Client: My target is a YdhG-like domain-containing protein from Alphaproteobacteria: MSDVQAYLDALPSVTRDSIDALRSIVKAAGPDLHESIKWNAPSFALDCEDRITLGVERKGGVRAVLHRGSKRVEDHFTFDDPDGLAKWPSPDRGVLIFADASAVNANRQSLKILFTRWLEATH

My starting nanobody, numbered sequentially like the target, is: QVQLQESGGGLVQAGGSLRLSCAASGRNVFTYSIGWFRQAPGKEREFVATIIAFSTTTYYTDSVKGRFTISRDNAKNTVYLQMNSLKPDDTAVYYCAATDDYGDVTTKPSEYDYWGQGTQVTVSS

Folding the sequences together gives this model.
């Protein structure tokens, strides 16, 4: 049993469905990503650097965090989110929050485009 | 959830330096925005500095910019506040606090869910 499958099996079914919906979109956006459990949640790495990390919201719901990993990077990184799908507390960290799988799936195509662009911008 | 413990406070003369530590346990500090707040006698708790979850981005209140530096050591699961050029007005109990509300930069004490017990900093003239 993989660490990701063990994580999923421990979730309540509603939460599991929501995380699986996000995982499906991320995998579609980046077929070369490596998925592992980091920071107690599924995290997706490109070339050994984590780029998208999922999570369960303490107040209910699920999240996807767009980030450039824990390693410091000095540059003038910018990224455009024209549809405002995420909140951006910093230029290289975006946070998306969804109440449930229905909310995730309602945004499926827009999320796939956003995640694809994110992975291209951070490769 | 996450537990926080401050250390490094003490008595220092004006112009001196101190480094405060906020040791975290139970959860990885990288996944929280960690803020430093301070409270002088008879005053409300005020924002000092924050380092943003999943990021290296930091914010400071105007009165400490250029003098204080917040940093995070993920390997030690600890956040630091380096305080240079200390002034008597910096005298306060300093608290570290954590939030896992990842959507906003927050400078308000009410937005933080987890708090340490505080460490006293006293700056003599």
């Amino acid at each position: 049993m993989s660490d990701v499958q063990a994580y999923l099996d421990a979730l309540p079914s509603v939460t599991r469905d929501s995380i699986d919906a996000l995982r499906s979109i991320v995998k579609a956006a980046g077929p070369d990503l490596h998925e592992s459990i980091k920071w107690n949640a599924p995290s997706f790495a490109l070339d050994c650097e984590d780029r998208i990390t999922l999570g369960v919201e303490r107040k209910g719901g699920v999240r996807a965090v767009l980030h450039r990993g824990s390693k410091r990077v000095e540059d003038h990184f910018t990224f455009d989110d024209p549809d405002g799908l995420a909140k951006w507390p910093s230029p290289d960290r975006g946070v998306l929050i969804f109440a449930d799988a229905s909310a995730v799936n309602a945004n499926r195509q827009s999320l796939k485009i956003l995640f694809t662009r994110w992975l291209e911008a951070t490769h | 959830q996450v537990q926080l413990q401050e250390s490094g406070g003490g008595l220092v003369q004006a112009g001196g330096s101190l480094r405060l530590s906020c040791a975290a346990s139970g959860r990885n500090v990288f996944t929280y925005s960690i803020g430093w707040f301070r409270q002088a006698p008879g005053k409300e708790r005020e924002f000092v500095a924050t380092i943003i979850a999943f990021s290296t981005t930091t914010y400071y209140t105007d009165s400490v910019k250029g003098r204080f530096t917040i940093s995070r050591d993920n390997a030690k699961n600890t956040v630091y506040l380096q305080m240079n050029s200390l002034k008597p007005d910096d005298t306060a109990v300093y608290y570290c606090a954590a939030t896992d509300d990842y959507g906003d930069v927050t400078t308000k004490p009410s937005e933080y869910d987890y708090w340490g017990q505080g460490t006293q900093v006293t700056v003599s003239s």

Consultant: Every structure and binding outcome here comes from computation rather than experiment.

Client: Is predicted binding lower or higher after Y102E in the binder's CDR3?

Consultant: Lower. Tyr102 packs against the target's Arg63 and Val95, hydrogen-bonds to Arg63, and makes a backbone hydrogen bond to Arg93. With glutamate, the binder has no reliable placement. A charge probably suits this partly hydrophobic patch poorly.

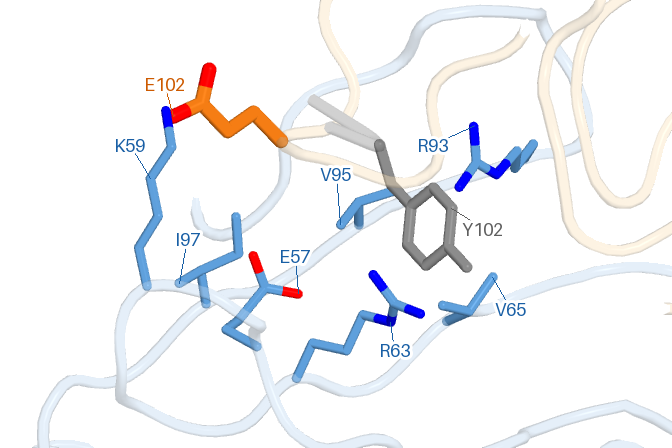
Y102E near target Arg63, Arg93 and Val95, with the old side chain gray, the new orange and target residues blue. Only one of the repeated predictions is pictured each time, with dashes for its possible hydrogen bonds; some don't hold up in repeat predictions, and the text doesn't count them.

Client: True or false: with F30T and S33K in CDR1, predicted binding falls below the starting design's.

Consultant: True, far below. Phe30 rests against the target's Trp39, Gly69 and Ser70, while Ser33 grazes its Arg93. This candidate's position is uncertain. Losing the ring or bringing lysine near arginine could be responsible.

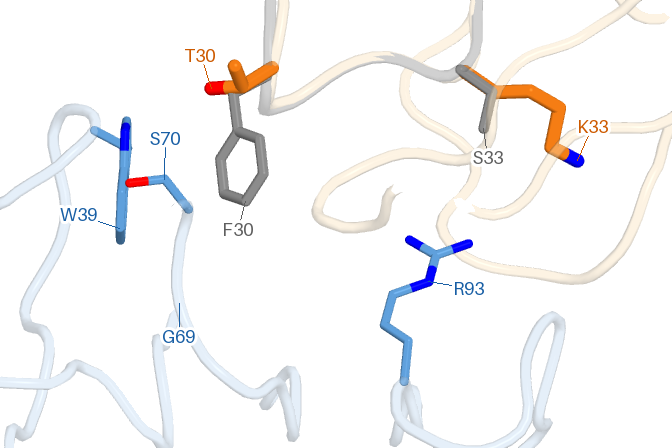
F30T and S33K, overlaid on the earlier pose, with target Trp39, Gly69, Ser70 and Arg93.

Client: Should I expect F30L with A53Y, in CDR2, to boost binding?

Consultant: No, expect a steep decline, with no dependable docking. Leucine replaces the ring against the target's Trp39, and tyrosine may crowd the spot where Ala53's backbone bonds to target Arg93. Their effects cannot be separated.

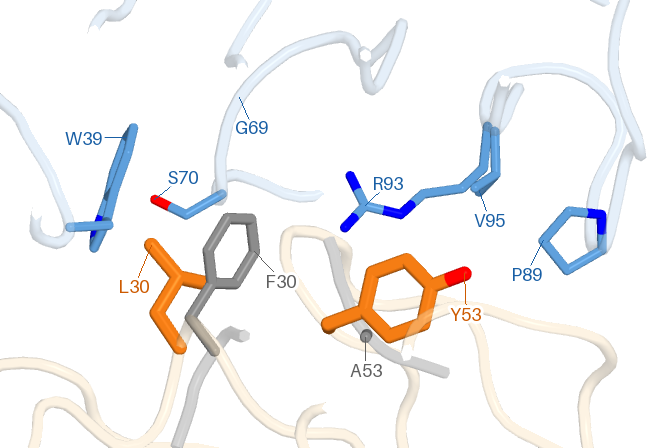
F30L and A53Y with target Trp39, Gly69, Ser70 and Arg93.

Client: Sort T56P with T57S, in CDR2, into a predicted bin: stronger binder, weaker binder or no change.

Consultant: Stronger binder. Thr56 packs against target Arg72, whereas Pro56 also reaches Val73 and Glu74. Position 57 trades packing on target Ser90 for a backbone hydrogen bond to Glu74. The binder's framework Asn74 also bonds to target Ser70's backbone. Proline may steady the loop, though neither substitution earns sole credit. Both carry forward.

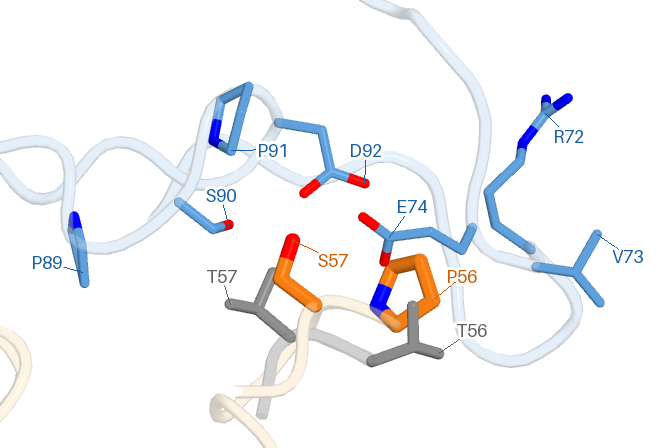
T56P and T57S with target Arg72, Val73, Glu74 and Ser90.

Client: Could D101E in CDR3 give a tighter predicted hold?

Consultant: No, it stays similar. Both acids form a salt bridge with the target's Lys59, so the extra length apparently adds little. Asp101 remains.

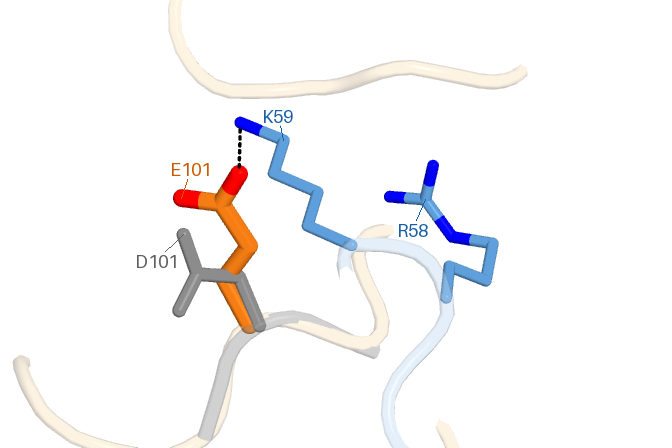
D101E with target Arg58 and Lys59.

Client: Classify predicted binding with S33F and P56E as increased, decreased or unchanged.

Consultant: Decreased, sharply, and the complex becomes uncertain. Ser33 has no consistent target contact, while Pro56 lies along the target's Arg72, Val73 and Glu74. Added bulk at 33 or the loss of proline's packing could explain it.

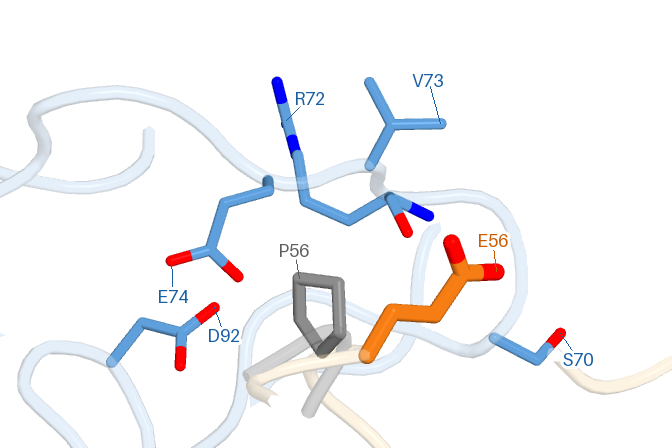
P56E, overlaid on the earlier pose, with target Arg72, Val73 and Glu74.

Client: Is predicted binding lower or higher after F54S in CDR2?

Consultant: Much lower. Phe54 nestles among the target's Trp39, Thr53, Val65, His67 and Arg93. Small, polar serine probably cannot fill that space, and no convincing arrangement emerges.

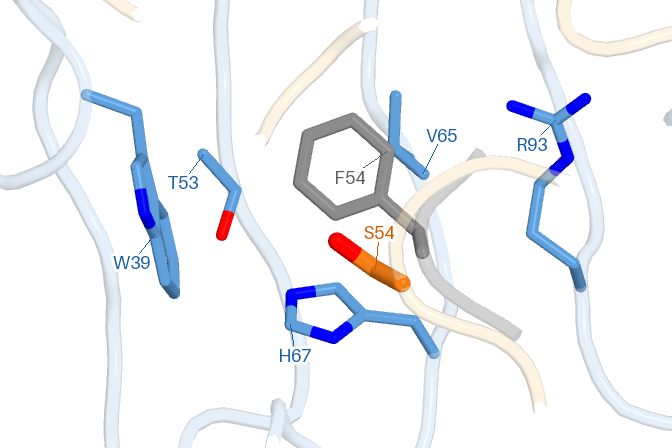
F54S, overlaid on the earlier pose, with target Trp39, Thr53, Val65, His67 and Arg93.

Client: True or false: with S55R next door, predicted binding trails the best design so far.

Consultant: True, by a wide margin. Ser55 hydrogen-bonds to the target's Ser90 and Asp92 and touches Arg93. Arginine leaves the docking unresolved, perhaps because it is too long and puts positive charge beside Arg93.

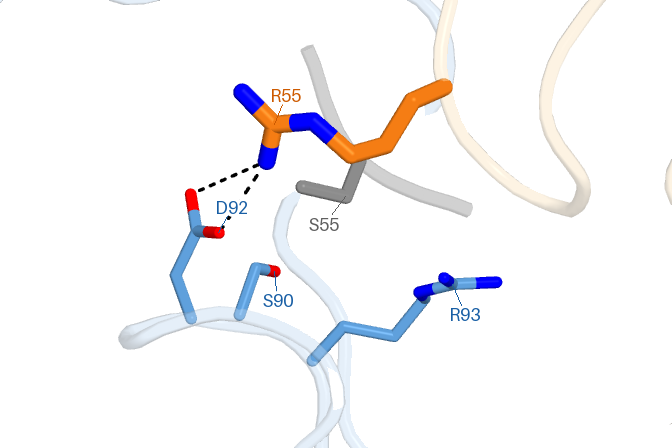
S55R with target Ser90, Asp92 and Arg93.

Client: Should I expect D104M in CDR3 to boost binding?

Consultant: No, expect a decline. Asp104 brushes the target's Lys87 and Pro89, and methionine skims only Pro89. The binder's Pro56 also loses packing on target Glu74, and its Tyr102 on Arg93. The acid may have offered a loose attraction to Lys87.

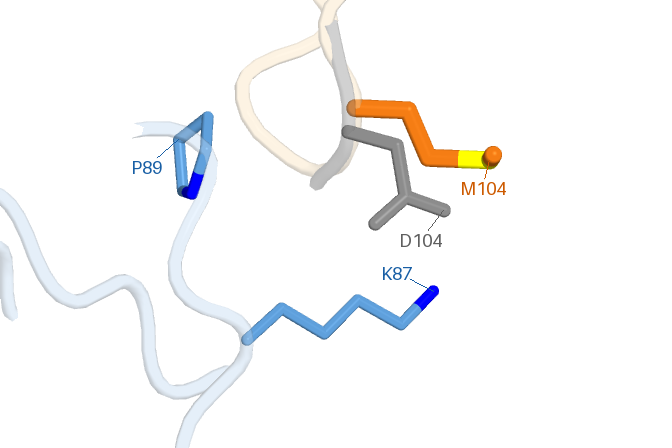
D104M with target Lys87 and Pro89.

Client: Which predicted bin takes G103T in CDR3: stronger, weaker or no change?

Consultant: Stronger. Gly103 hardly reaches the target's Lys87 and Pro89, while threonine packs against Lys87. That contact, and perhaps a stiffer loop, seems to outweigh the binder's Tyr102 losing its packing on target Arg93. Thr103 joins the best design so far.

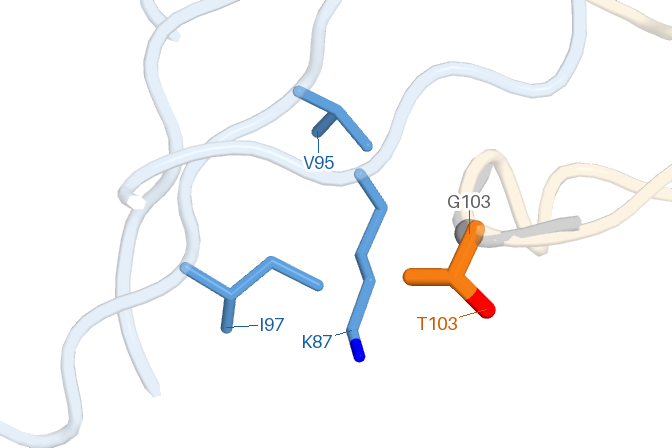
G103T with target Lys87, Val95 and Ile97.

Client: Could Y102R tighten the predicted hold?

Consultant: No, it is far looser, with no trustworthy placement. Tyr102 now lies against the target's Arg63, Val65 and Val95. Arginine would bring a charge to those valines and likely repel the target's Arg63 and Arg93.

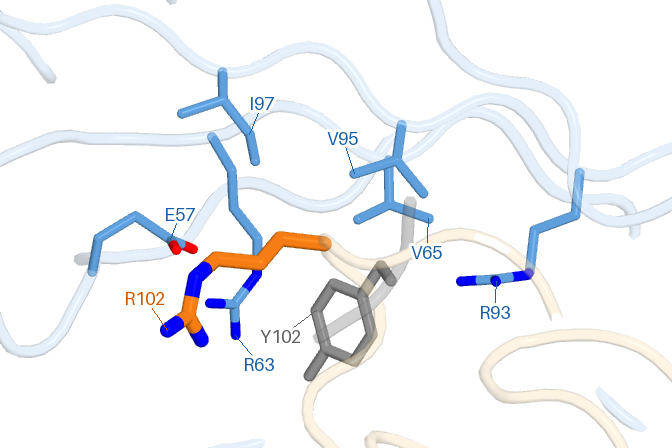
Y102R with target Arg63, Val65, Arg93 and Val95.

Client: Classify the predicted effect of S57D on binding: increased, decreased or unchanged.

Consultant: Greatly decreased. In the best design so far, Ser57 only grazes the target's Glu74, Ser90, Pro91 and Asp92. Aspartate gains a salt bridge with target Arg72, and the binder's Pro56 adds contacts with Ser70, Lys71 and Arg72. But the binder's Ser55 loses its hydrogen bonds to target Ser90 and Asp92 and its packing on Arg93. The loop seems pulled away from more valuable partners.

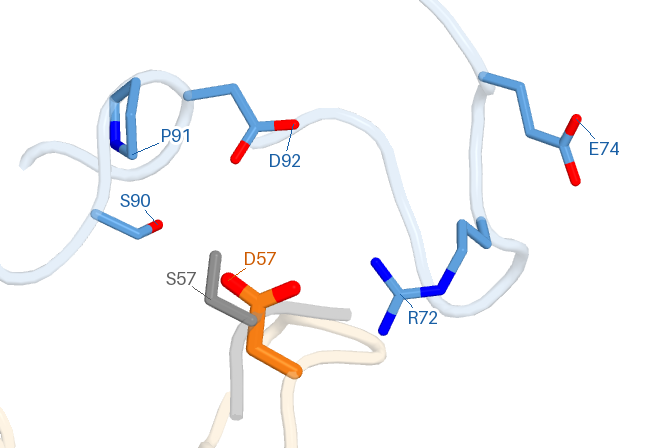
S57D with target Arg72, Glu74, Ser90 and Asp92.

Client: Is predicted binding lower or higher after Y102L?

Consultant: Higher. Leucine keeps the packing on target Arg63 and Val95 and the backbone bond to Arg93, though it gives up Val65. The contacts alone don't explain the gain; a smaller, nonpolar side chain may simply fit more comfortably. Leu102 carries forward.

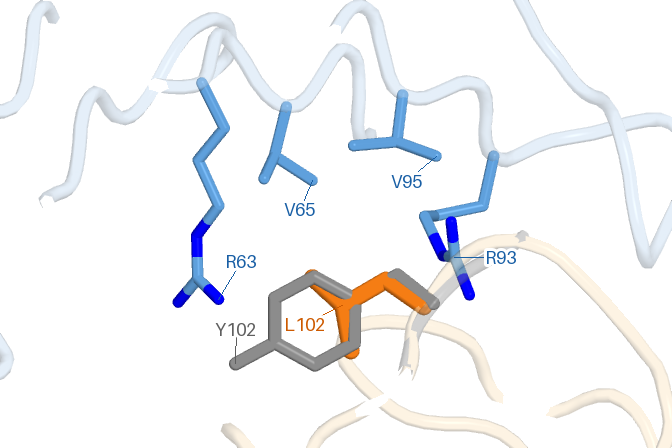
Y102L with target Arg63, Val65, Arg93 and Val95.

Client: True or false: with N28D in CDR1 and D100E in CDR3, predicted binding is poorer than for the best design so far.

Consultant: False, it is about equal. Position 28 touches the target's Trp39 either way, and Glu100 preserves the salt bridge to target Arg58 while adding some packing there. Neither substitution is kept.

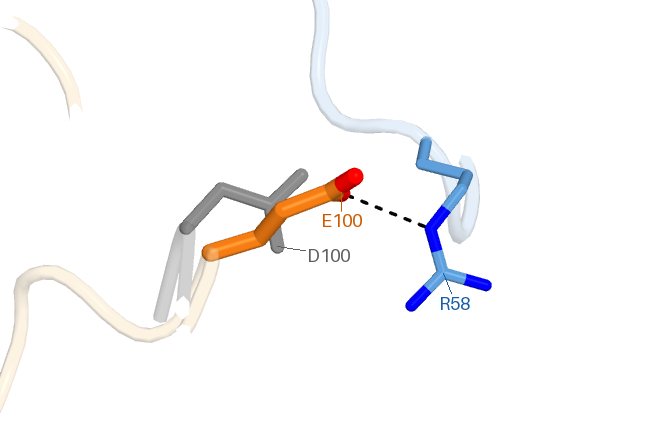
D100E with target Arg58.

Client: Should I expect Y59D in CDR2 to boost binding?

Consultant: No, expect a large drop. Tyr59 hydrogen-bonds to the backbone of target Pro89, while aspartate, probably too short, finds no lasting partner. The binder's Ser55 again loses target Ser90, Asp92 and Arg93. New packing by its Pro56 on target Lys71 and its Thr103 on Val95 evidently doesn't compensate.

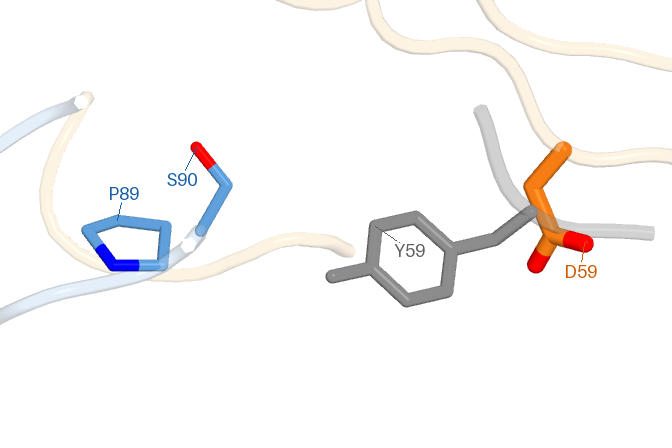
Y59D with target Pro89 and Ser90.

Client: Sort L102V by prediction: stronger, weaker or no change.

Consultant: Much weaker. Valine retains leucine's contacts with target Arg63, Val95 and Arg93, but things shift elsewhere. The binder's Ser55 loses its bonds to target Ser90 and Asp92, its Pro56 trades Val73 for Lys71, and its Thr103 picks up Val95 and Ile97. The shorter side chain may make the binder settle differently, at CDR2's expense.

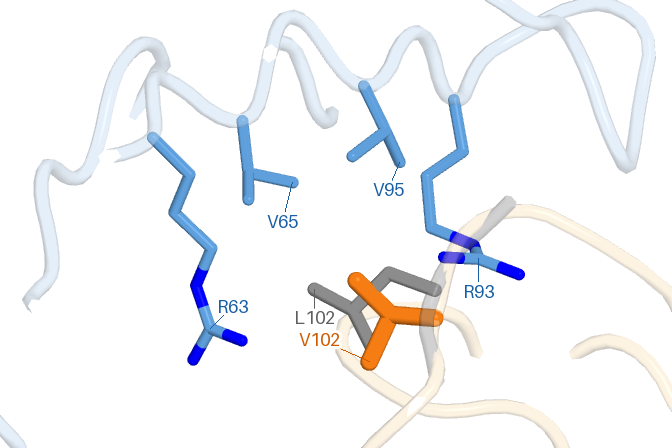
L102V with target Arg63, Val65, Arg93 and Val95.

Client: Could F54G with S55R give a tighter predicted hold?

Consultant: No, a far looser one, with the binder's position in doubt. Glycine removes the ring lodged by the target's Trp39 and His67, and arginine replaces the serine bonded to its Ser90 and Asp92. This agrees with the separate F54S and S55R candidates.

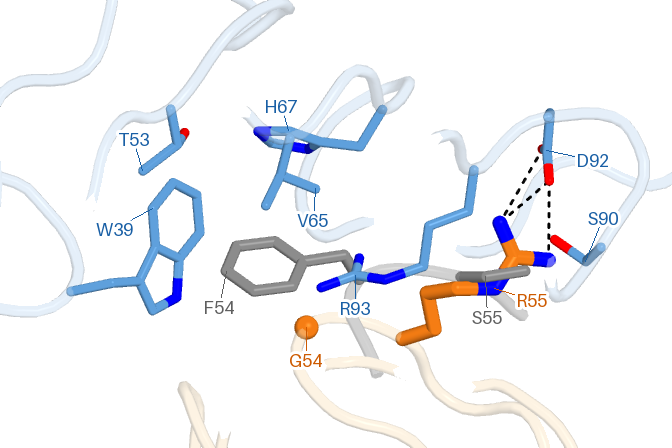
F54G and S55R with target Trp39, His67, Ser90, Asp92 and Arg93.

Client: Which design is best overall?

Consultant: The one carrying T56P, T57S, Y102L and G103T. It has a confidently modelled interface and is predicted to bind far better than the start: QVQLQESGGGLVQAGGSLRLSCAASGRNVFTYSIGWFRQAPGKEREFVATIIAFSPSTYYTDSVKGRFTISRDNAKNTVYLQMNSLKPDDTAVYYCAATDDLTDVTTKPSEYDYWGQGTQVTVSS

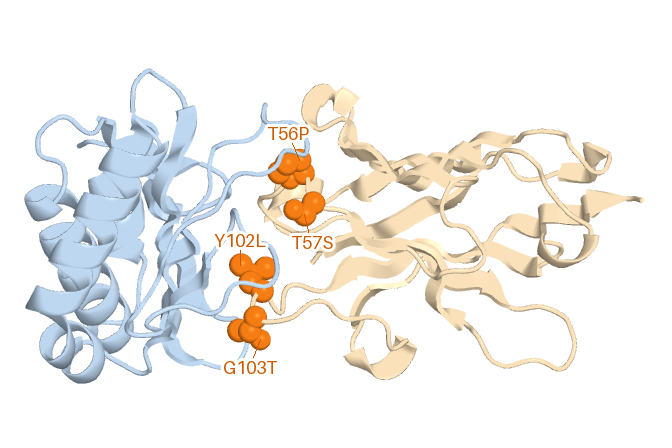
The final complex, target pale blue and binder pale orange, with side chains changed from the start as orange spheres.

Client: What does this target want from a binder?

Consultant: In CDR2, the predictions favor the Phe54 ring among the target's Trp39, Val65 and His67, a small Ser55 bonding to target Ser90 and Asp92, and Tyr59 reaching target Pro89's backbone. They also favor the Pro56 and Ser57 pair, with proline along target Arg72 through Glu74. In CDR1, Phe30 against target Trp39 looks worth keeping, although it is never changed alone.

In CDR3, they favor leucine at 102 against target Arg63 and Val95, threonine at 103 against Lys87, and aspartate over methionine at 104. Acids at binder positions 100 and 113 pair with target Arg58, and either acid seems acceptable at 100 and 101.

They argue against shrinking the binder's Phe54, placing a charge or valine at 102, and introducing arginine at 55 or aspartate at 57 or 59. New contacts, even a salt bridge, bring no predicted benefit when the binder's Ser55 loses its hydrogen bonds.